# Nanobody variants against an HNH domain-containing protein

The target is an HNH domain-containing protein from Handelsmanbacteria sp.

Target sequence: MTAPVDIARPPSSPAVDPFAEGLPRPVVLRLLAGPGRFSKADYALYCQTVHWEIVRGETLQVHGRFCVLCDSPAAQVHHRPSGYRNLFREDPRLHLIPLCRTCHRRFHRR

Starting nanobody, numbered sequentially along the chain: QVQLVESGGGLVQPGGSLRLSCAASGSTFNPIISGWYRQAPGKQRELVAHITAAGRINYADSVKGRFTISRDNAKNTVYLQMNSLKPEDTAVYYCNEQRYLDIGGRLYYSDEYDSWGQGTQVTVSS

A model of the two together, with the target as the first chain:
Amino acid sequence: MTAPVDIARPPSSPAVDPFAEGLPRPVVLRLLAGPGRFSKADYALYCQTVHWEIVRGETLQVHGRFCVLCDSPAAQVHHRPSGYRNLFREDPRLHLIPLCRTCHRRFHRR
Amino acid sequence: QVQLVESGGGLVQPGGSLRLSCAASGSTFNPIISGWYRQAPGKQRELVAHITAAGRINYADSVKGRFTISRDNAKNTVYLQMNSLKPEDTAVYYCNEQRYLDIGGRLYYSDEYDSWGQGTQVTVSS
């Protein structure tokens, strides 16, 4: 477990319906299954959803439009590792960070 | 793997002050973002403050002007100075830090580099 406790939202918190975003059902199922279960192509489709546009905007509002590594203008919003386990349910403050294009290109998963 | 150890919590009267520390051990990893979160019983965890590797700081509206986050890179320690404490600040405070490994200019990350402390209790009560 990468966090000491799954800091869950109350059951009554609003959640997006992943199946109402217009993605093929198999894609949604793989995205919900988490890291290692979805492809780059699946993730690219996720990034075209209305949900993603909303949460990306919220992330830039919370963090500012600046790269967390170098403070250059942000070009992209990046999922932290915990964020990939929480697609459709991201917390902008916890799961997402803004990056400039240069810093984003330098990141590699191990 | 990085371990984060919080300290500095306790019982304090309203208007009092506490300083929380979050020390990272056993690592040469570099921070991306460090922060303090808190969770009161029956409530969602909420951001208190975070500081980025670039030095940009953000606070929750409820703590602005009363709390100050800082980082001592030499000690691998993140602090939260909490002044003018109120009963509604009562919660378990967790530190969280996302890190990366720099190998030859390539930056690597994984779940192992996204760490949480075990939490420290802050209680503000008469």
């Amino acid at each position: 477990m990468t966090a000491p406790v799954d800091i869950a939202r109350p059951p009554s918190s609003p959640a997006v319906d992943p199946f109402a975003e217009g993605l093929p059902r198999p894609v949604v199922l793989r995205l919900l299954a988490g890291p290692g279960r979805f492809s780059k192509a699946d993730y690219a489709l996720y990034c075209q959803t209305v949900h993603w546009e909303i949460v990306r905007g919220e992330t830039l509002q919370v963090h500012g439009r600046f790269c967390v590594l170098c403070d250059s203008p942000a070009a992209q919003v990046h999922h932290r590792p915990s964020g990939y386990r929480n697609l459709f349910r991201e917390d902008p403050r916890l799961h997402l960070i803004p990056l400039c294009r240069t810093c984003h290109r330098r990141f590699h998963r191990r | 793997q990085v371990q984060l150890v919080e300290s500095g919590g306790g019982l304090v009267q309203p208007g009092g002050s506490l300083r929380l520390s979050c020390a990272a051990s056993g690592s040469t990893f570099n921070p991306i973002i460090s922060g303090w979160y808190r969770q009161a019983p029956g409530k969602q965890r909420e951001l208190v403050a975070h500081i980025t590797a670039a030095g940009r700081i953000n606070y929750a509206d409820s703590v602005k002007g009363r709390f100050t986050i800082s980082r001592d890179n030499a000690k691998n320690t993140v602090y939260l100075q909490m002044n003018s404490l109120k009963p509604e600040d009562t919660a378990v405070y967790y530190c969280n830090e996302q890190r990366y490994l720099d190998i030859g200019g390539r930056l690597y990350y994984s779940d192992e580099y996204d760490s949480w402390g075990q939490g420290t209790q802050v209680t503000v009560s008469s």

All structures here are predictions, and every statement about binding is computed from their interfaces rather than measured.

## CDR3 and the target's C-terminal end

Step 1 makes the change Y108A in the binder's CDR3, and computed binding stays about level. The tyrosine lies against target H108 and R110, whereas alanine only grazes target F107. The pose shifts: binder R106 loses its contacts with target H108, binder I32 leaves target F107, and binder Q98 gains a hydrogen bond to target R80. The aromatic ring appears dispensable, although the rearrangement may mask its loss. The starting design remains the parent, on which the next change is made.

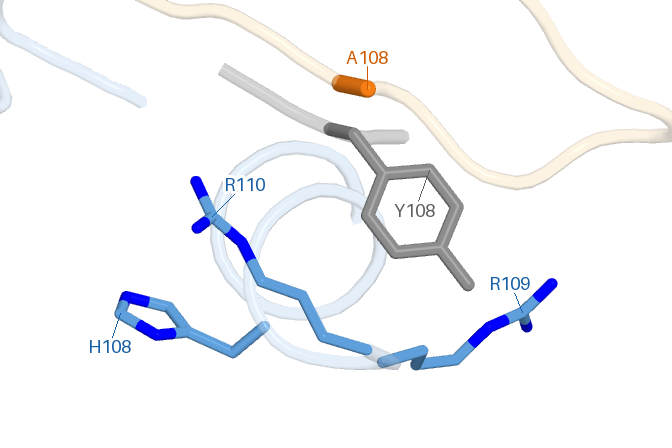
Y108A near target H108, R109 and R110, with the old side chain in gray, the new one in orange and target residues in blue. Here and below, any dashes link polar atoms that lie close in one sampled model; the description keeps to bonds found in a majority of the models.

Step 2 combines H50N/D102W/Y108I, with no appreciable change in computed binding. In CDR2, binder position 50 trades contact with target H63 for a hydrogen bond to the backbone of target R93. In CDR3, W102 rests against target R106, which the aspartate hardly reached, and I108 keeps the tyrosine's partners. Framework contacts grow, but binder N96 loses its hydrogen bond to target R80 and binder Y100 leaves target F107. Gains and losses may cancel, and the parent is kept.

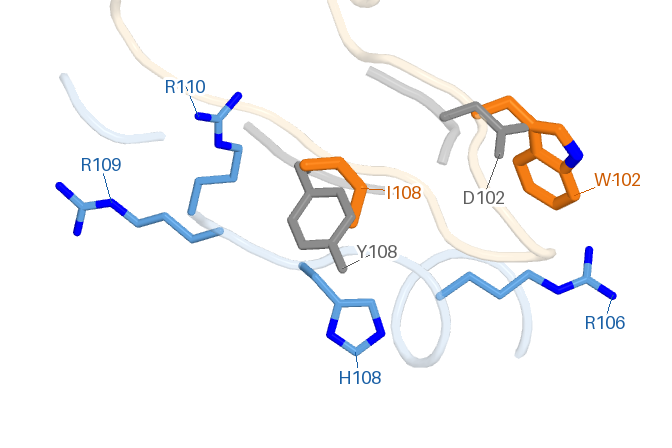
Y108I and D102W with target R106, H108, R109 and R110.

Step 3, G105D in CDR3, also leaves computed binding essentially unchanged. The glycine's backbone forms a hydrogen bond with target R106. Aspartate could in principle pair with that arginine, but it makes only a glancing contact, and the backbone bond passes to binder G104. Binder R106 also loses its hydrogen bond to target H108. The loop seems able to adjust to a side chain here without profiting from it, and the change is not retained.

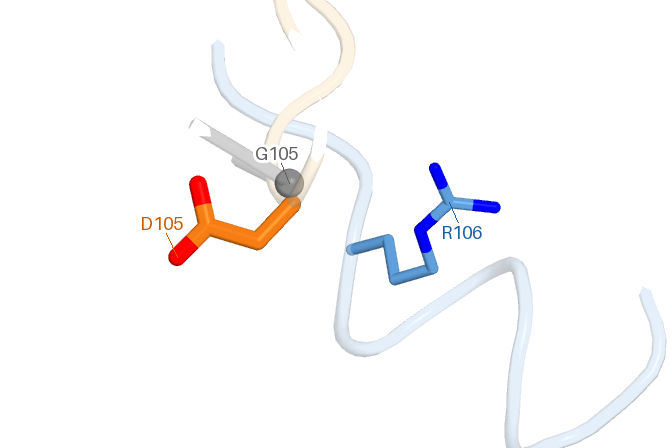
G105D beside target R106.

## The surface around target V68, L69 and F107

In step 4, I32S/N58Q/S110E, computed binding goes down. No reliable pose is predicted, so the new contacts are unknown. In the parent, I32 of CDR1 sits against target L69 and F107, while N58 of CDR2 only brushes target V62 and H63, and S110 of CDR3 only brushes target P81. Putting a small polar serine on a hydrophobic patch is a plausible cause, but the three changes are not separated. The parent stands.

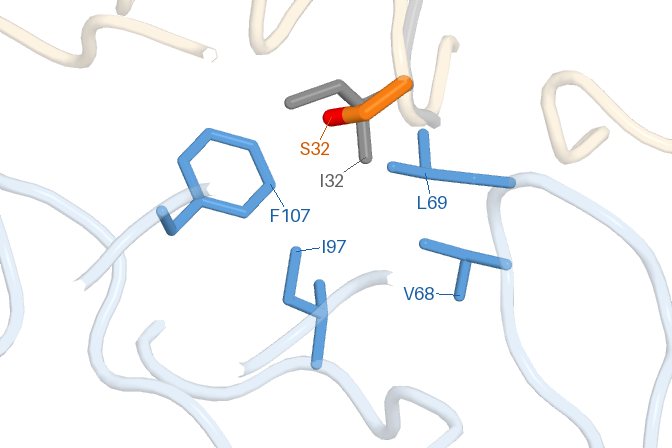
I32S with target V68, L69, I97 and F107.

Computed binding also goes down in step 5, with A53G/G105E/L107I, and again the pose is too uncertain to interpret. In the parent, A53 of CDR2 forms a backbone hydrogen bond with target V68 and touches target L69, and binder G105 bonds to target R106. Binder L107 pairs its backbone with target R106 and H108 and lays its side chain against target R106 and F107. Glycine at 53 removes a methyl group and adds flexibility, which might loosen CDR2, but this step cannot assign the loss to one change. The variant is dropped.

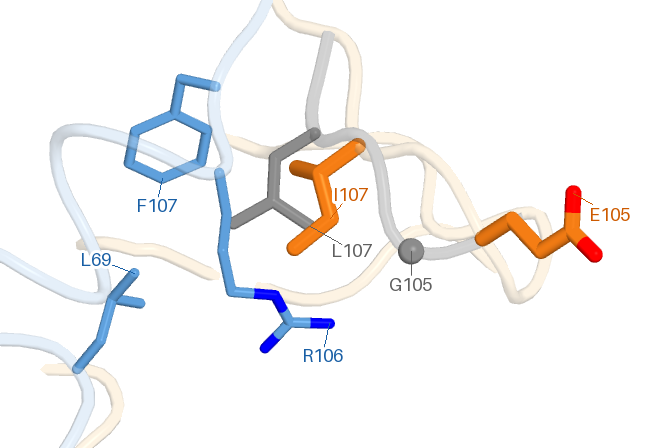
L107I and G105E with target L69, R106 and F107.

Step 6 is the single change I32L, and computed binding goes up. Isoleucine contacts target L69 and F107, and leucine keeps both while also reaching target V68 and I97. Leucine is the same size but branches farther from the backbone, which probably lets it cover more of this hydrophobic patch. Elsewhere, binder Q98 gains a hydrogen bond to target R80, binder R106 and Y109 lose hydrogen bonds to target H108, and binder W116 leaves target I7. The I32L variant becomes the parent.

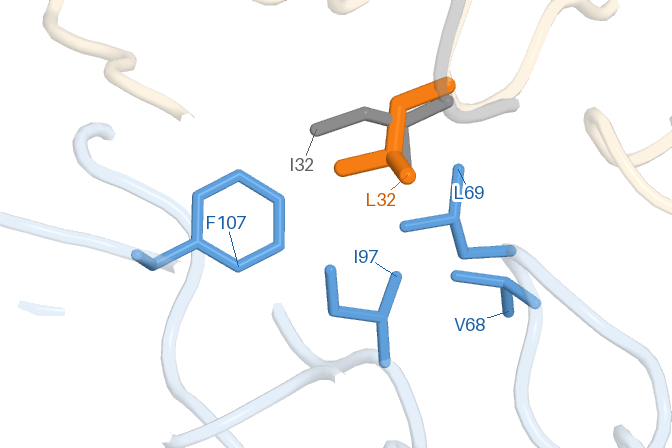
I32L with target V68, L69, I97 and F107.

With R56K in CDR2, step 7, computed binding goes down. Arginine both forms a salt bridge with target D71 and lies against target F66. Lysine preserves the salt bridge but loses the phenylalanine contact. Positive charge alone therefore seems insufficient, perhaps because arginine's longer side chain and flat guanidinium group can serve an acid and an aromatic ring at once. R56 is kept.

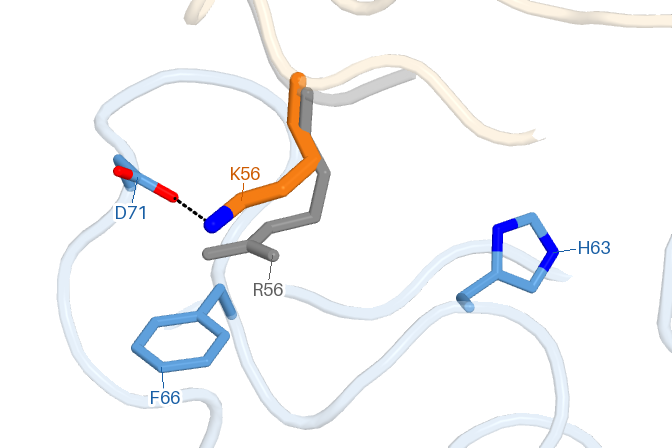
R56K with target H63, F66 and D71.

Step 8 introduces L107Q in CDR3, and computed binding goes down sharply. The local contacts hardly explain the size of the fall, since glutamine retains the backbone bonds to target R106 and H108 and still lies against target R106 and F107. Nearby, binder Y109 loses its contacts with target H78, while binder R106 regains its bond to target H108. One likely cost is placing a polar amide, which is favorably solvated in water, against the ring of target F107. Leucine stays in the parent.

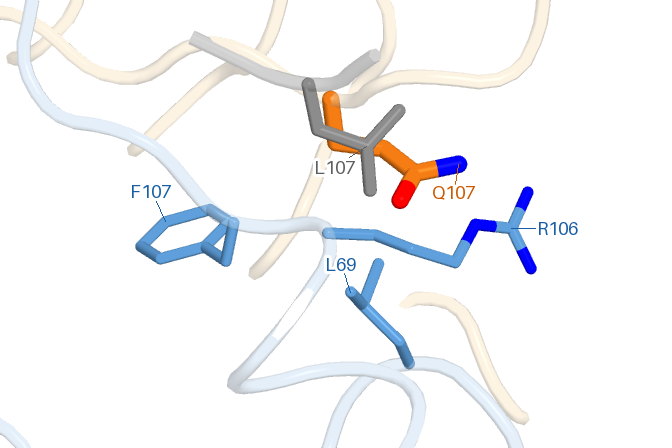
L107Q with target L69, R106 and F107.

## The face bearing target H63, V68 and R80

For step 9, T52D/N58Y/N96G, computed binding goes down steeply and the model finds no dependable pose. In the parent, T52 of CDR2 contacts target V68, binder N58 lies at the fringe of target V62 and H63, and N96 of CDR3 forms a hydrogen bond with target R80. Aspartate would set a charge beside a nonpolar valine, tyrosine adds bulk, and glycine has no side chain to bond with R80. Any of these could contribute, and none is carried forward.

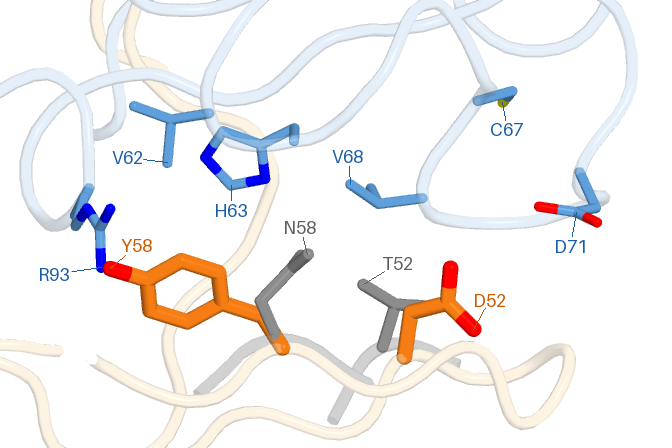
N58Y and T52D, with the variant laid onto the parent's pose, near target V62, H63, V68, D71 and R93.

Step 10 tests I33Q/G105L/D111I, and computed binding goes down. In CDR1, position 33 exchanges hydrophobic contact with target I97 for a hydrogen bond to target H63, and neighboring L32 loses target F107. Binder L105 scarcely meets target R106, and the backbone bond moves to binder G104, as in the neutral step 3. In CDR3, D111 contacts target P81 and forms a salt bridge with target R85, whereas I111 has no stable partner. The weakened hydrophobic patch and the missing charge pair are both reasonable explanations. The parent is unchanged.

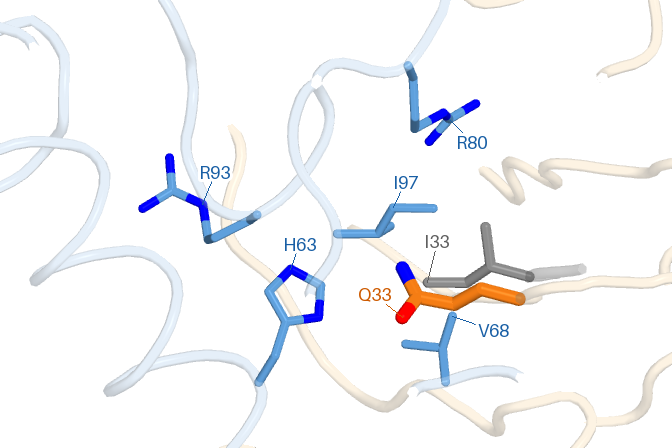
I33Q with target H63, V68, R80, R93 and I97.

## The target strand at F107 and its neighbors

Step 11, Y108F, leaves computed binding about where it was. Phenylalanine lies against target H108 and R110 just as tyrosine does, so the hydroxyl appears to add little. Together with steps 1 and 2, this suggests that binder position 108 accepts nonpolar side chains of quite different sizes. The parent keeps its tyrosine.

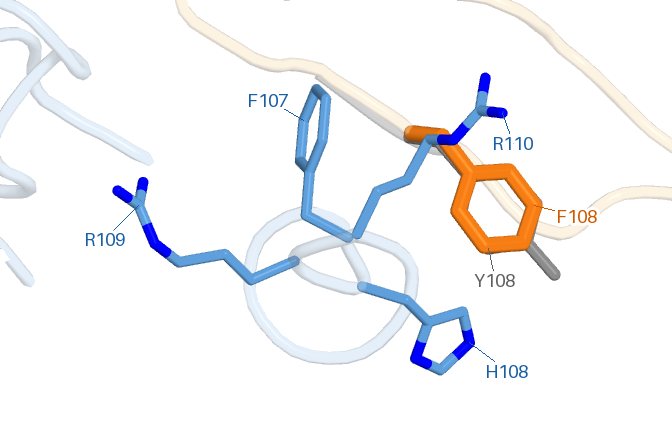
Y108F with target F107, H108, R109 and R110.

Computed binding likewise holds steady in step 12, with L107I alone. Isoleucine reproduces leucine's backbone bonds and its contacts with target R106 and F107. Binder Y100 loses target F107, and framework R45 gains a bond to the backbone of target P4. Set against L107Q, this result suggests that hydrophobic character matters more here than branching. It also makes L107I a less likely cause of the decline in step 5, although that step had a different parent. The change is not adopted.

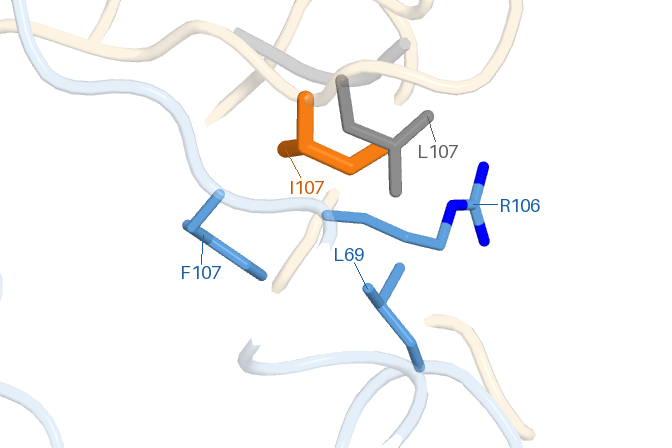
L107I with target L69, R106 and F107.

In step 13, L32D/Y108Q/D111I, computed binding goes down by a wide margin, and no trustworthy pose emerges. Aspartate replaces the leucine that covers target V68, L69, I97 and F107, and burying a charge there would be expected to cost heavily. However, the variant also alters the contact with target H108 and R110 and removes the acid paired with target R85, so L32D cannot be singled out. All three changes are discarded.

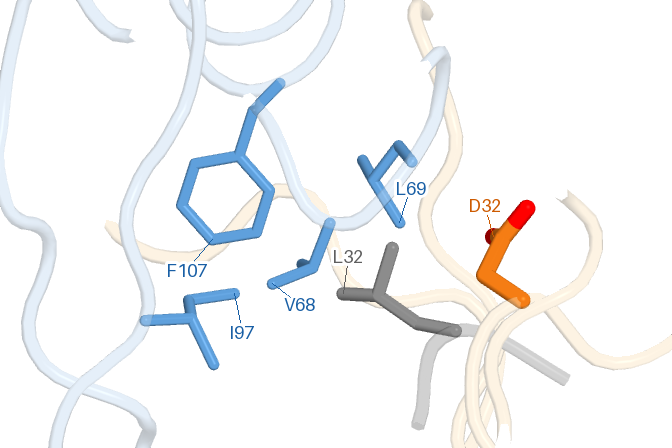
L32D with target V68, L69, I97 and F107.

Step 14 shortens a CDR3 side chain with R106A, to no clear effect on computed binding. The binder's arginine lies against target H108, while alanine only skims target R106 and H108. Binder I33 gains contact with target R80, binder Y37 loses its bond to the backbone of target R93, and binder H50 leaves target H63. The long side chain appears to contribute little overall, and the parent stays the same.

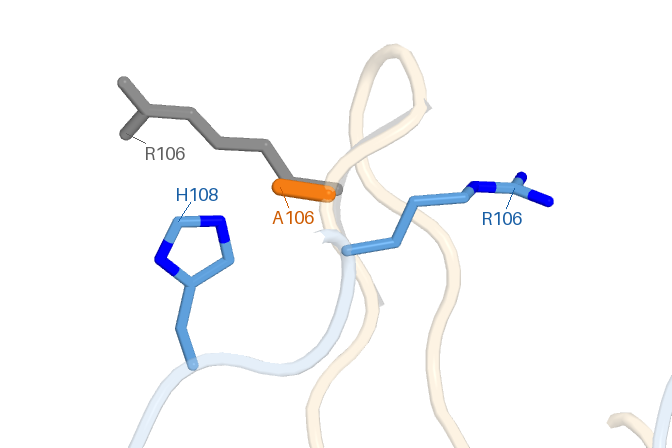
Binder R106A near target R106 and H108.

Step 15 brings together A53V/R106K/L107H, and computed binding goes down sharply. Binder V53 still touches target L69 but lacks alanine's backbone bond to target V68. Binder K106 has no lasting contact. Binder H107 remains against target R106 and F107 but loses the backbone pairing with target R106 and H108. The bonds from binder G105 to target R106 and from binder Q98 to target R80 also disappear. Because position 106 tolerates alanine, the changes at 53 and 107 are the likelier causes, with backbone bonds lost in both CDR2 and CDR3. The variant is set aside.

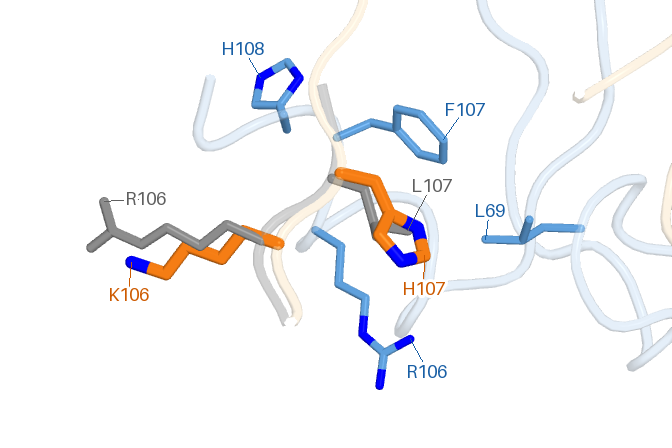
Binder L107H and R106K with target L69, R106, F107 and H108.

## The regions around target P81 and V62

Step 16 is Q98F in CDR3, and computed binding goes up. Glutamine forms a hydrogen bond with target R80 and touches target P81. Phenylalanine gives up that bond but lies against target R80, P81 and I97. An aromatic ring suits the nonpolar surfaces of proline and isoleucine and can also rest along an arginine, so broader packing probably outweighs the lost bond. Binder Y109 leaves target H78, regains its backbone bond with target H108 and contacts target H108 and R109. Q98F joins I32L in the parent.

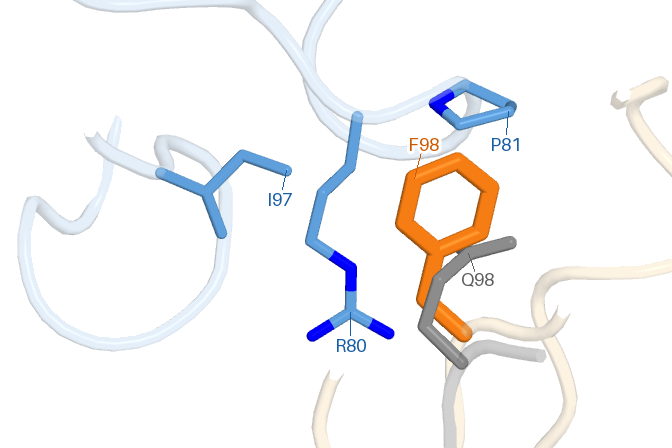
Q98F with target R80, P81 and I97.

With N58R/S110N/Y113F in step 17, computed binding goes up again. Where binder N58 only brushes target V62 and H63, arginine lies against V62 and forms a hydrogen bond with its backbone. Binder N110, like the serine before it, stays marginal to target P81 and R110. Binder F113 loses the tyrosine's hydrogen bond to target R110 and has no steady contact, while binder D114 gains contact with target S82. The longer reach of R58 is the most direct explanation, but it is not tested alone. All three changes are retained.

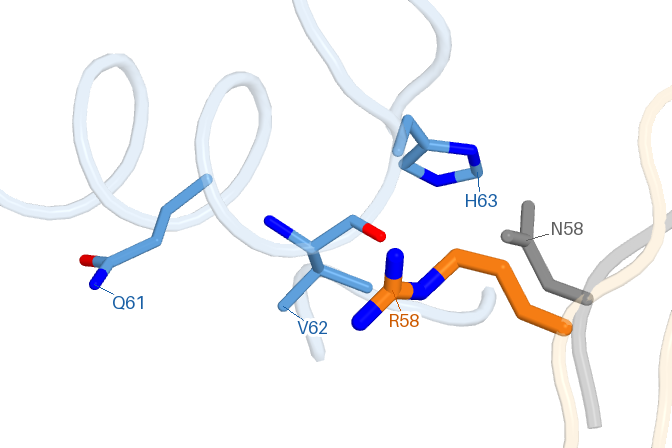
N58R with target Q61, V62 and H63.

## What the predictions favor at this interface

The best design overall carries I32L/N58R/Q98F/S110N/Y113F. Its computed binding is far above that of the starting nanobody, and its interface is predicted with confidence.

Final sequence: QVQLVESGGGLVQPGGSLRLSCAASGSTFNPLISGWYRQAPGKQRELVAHITAAGRIRYADSVKGRFTISRDNAKNTVYLQMNSLKPEDTAVYYCNEFRYLDIGGRLYYNDEFDSWGQGTQVTVSS

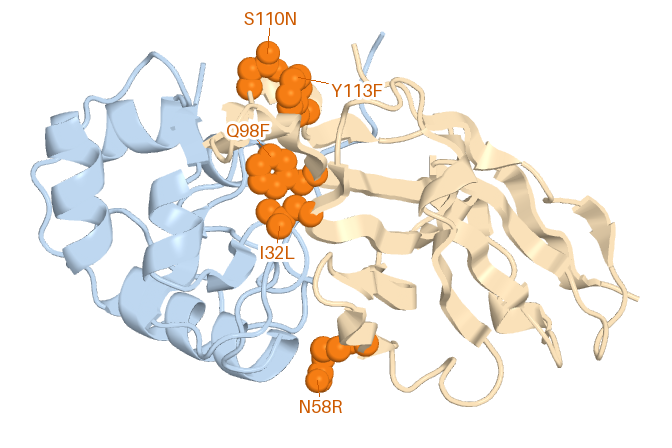
The final complex, with the target in pale blue, the binder in pale orange and side chains that differ from the start as orange spheres.

The predictions favor hydrophobic coverage of target V68, L69, I97 and F107, extending toward R80 and P81. Leucine at binder position 32 and phenylalanine at 98 each raise computed binding as single changes, and binder I33 and Y100 contact the same surface. Binder position 107 does best with leucine or isoleucine against target F107.

Around this surface, the favored design keeps backbone hydrogen bonds from binder A53 and A54 to target V68, and from binder L107 and Y109 to the target's R106 to R110 segment. Arginine is preferred to lysine at binder 56, where it meets both F66 and D71 of the target. Arginine at binder 58 reaches target V62, though its benefit is seen only in combination. Binder N96 bonds to target R80, and binder D111 and D114 end up paired with target R109 and R80, respectively. Framework Y37, L47 and W116 cover target R93 and L94. These last groups of contacts are not tested individually.

Binder positions 105, 106 and 108 tolerate the single changes tried but gain nothing from them. The predictions argue most directly against glutamine at 107 and lysine at 56. With less certainty, because the changes come in groups, they also disfavor polar or charged residues at 32 and 33, aspartate at 52, replacing alanine at 53, and removing the polar side chains at 96 and 111.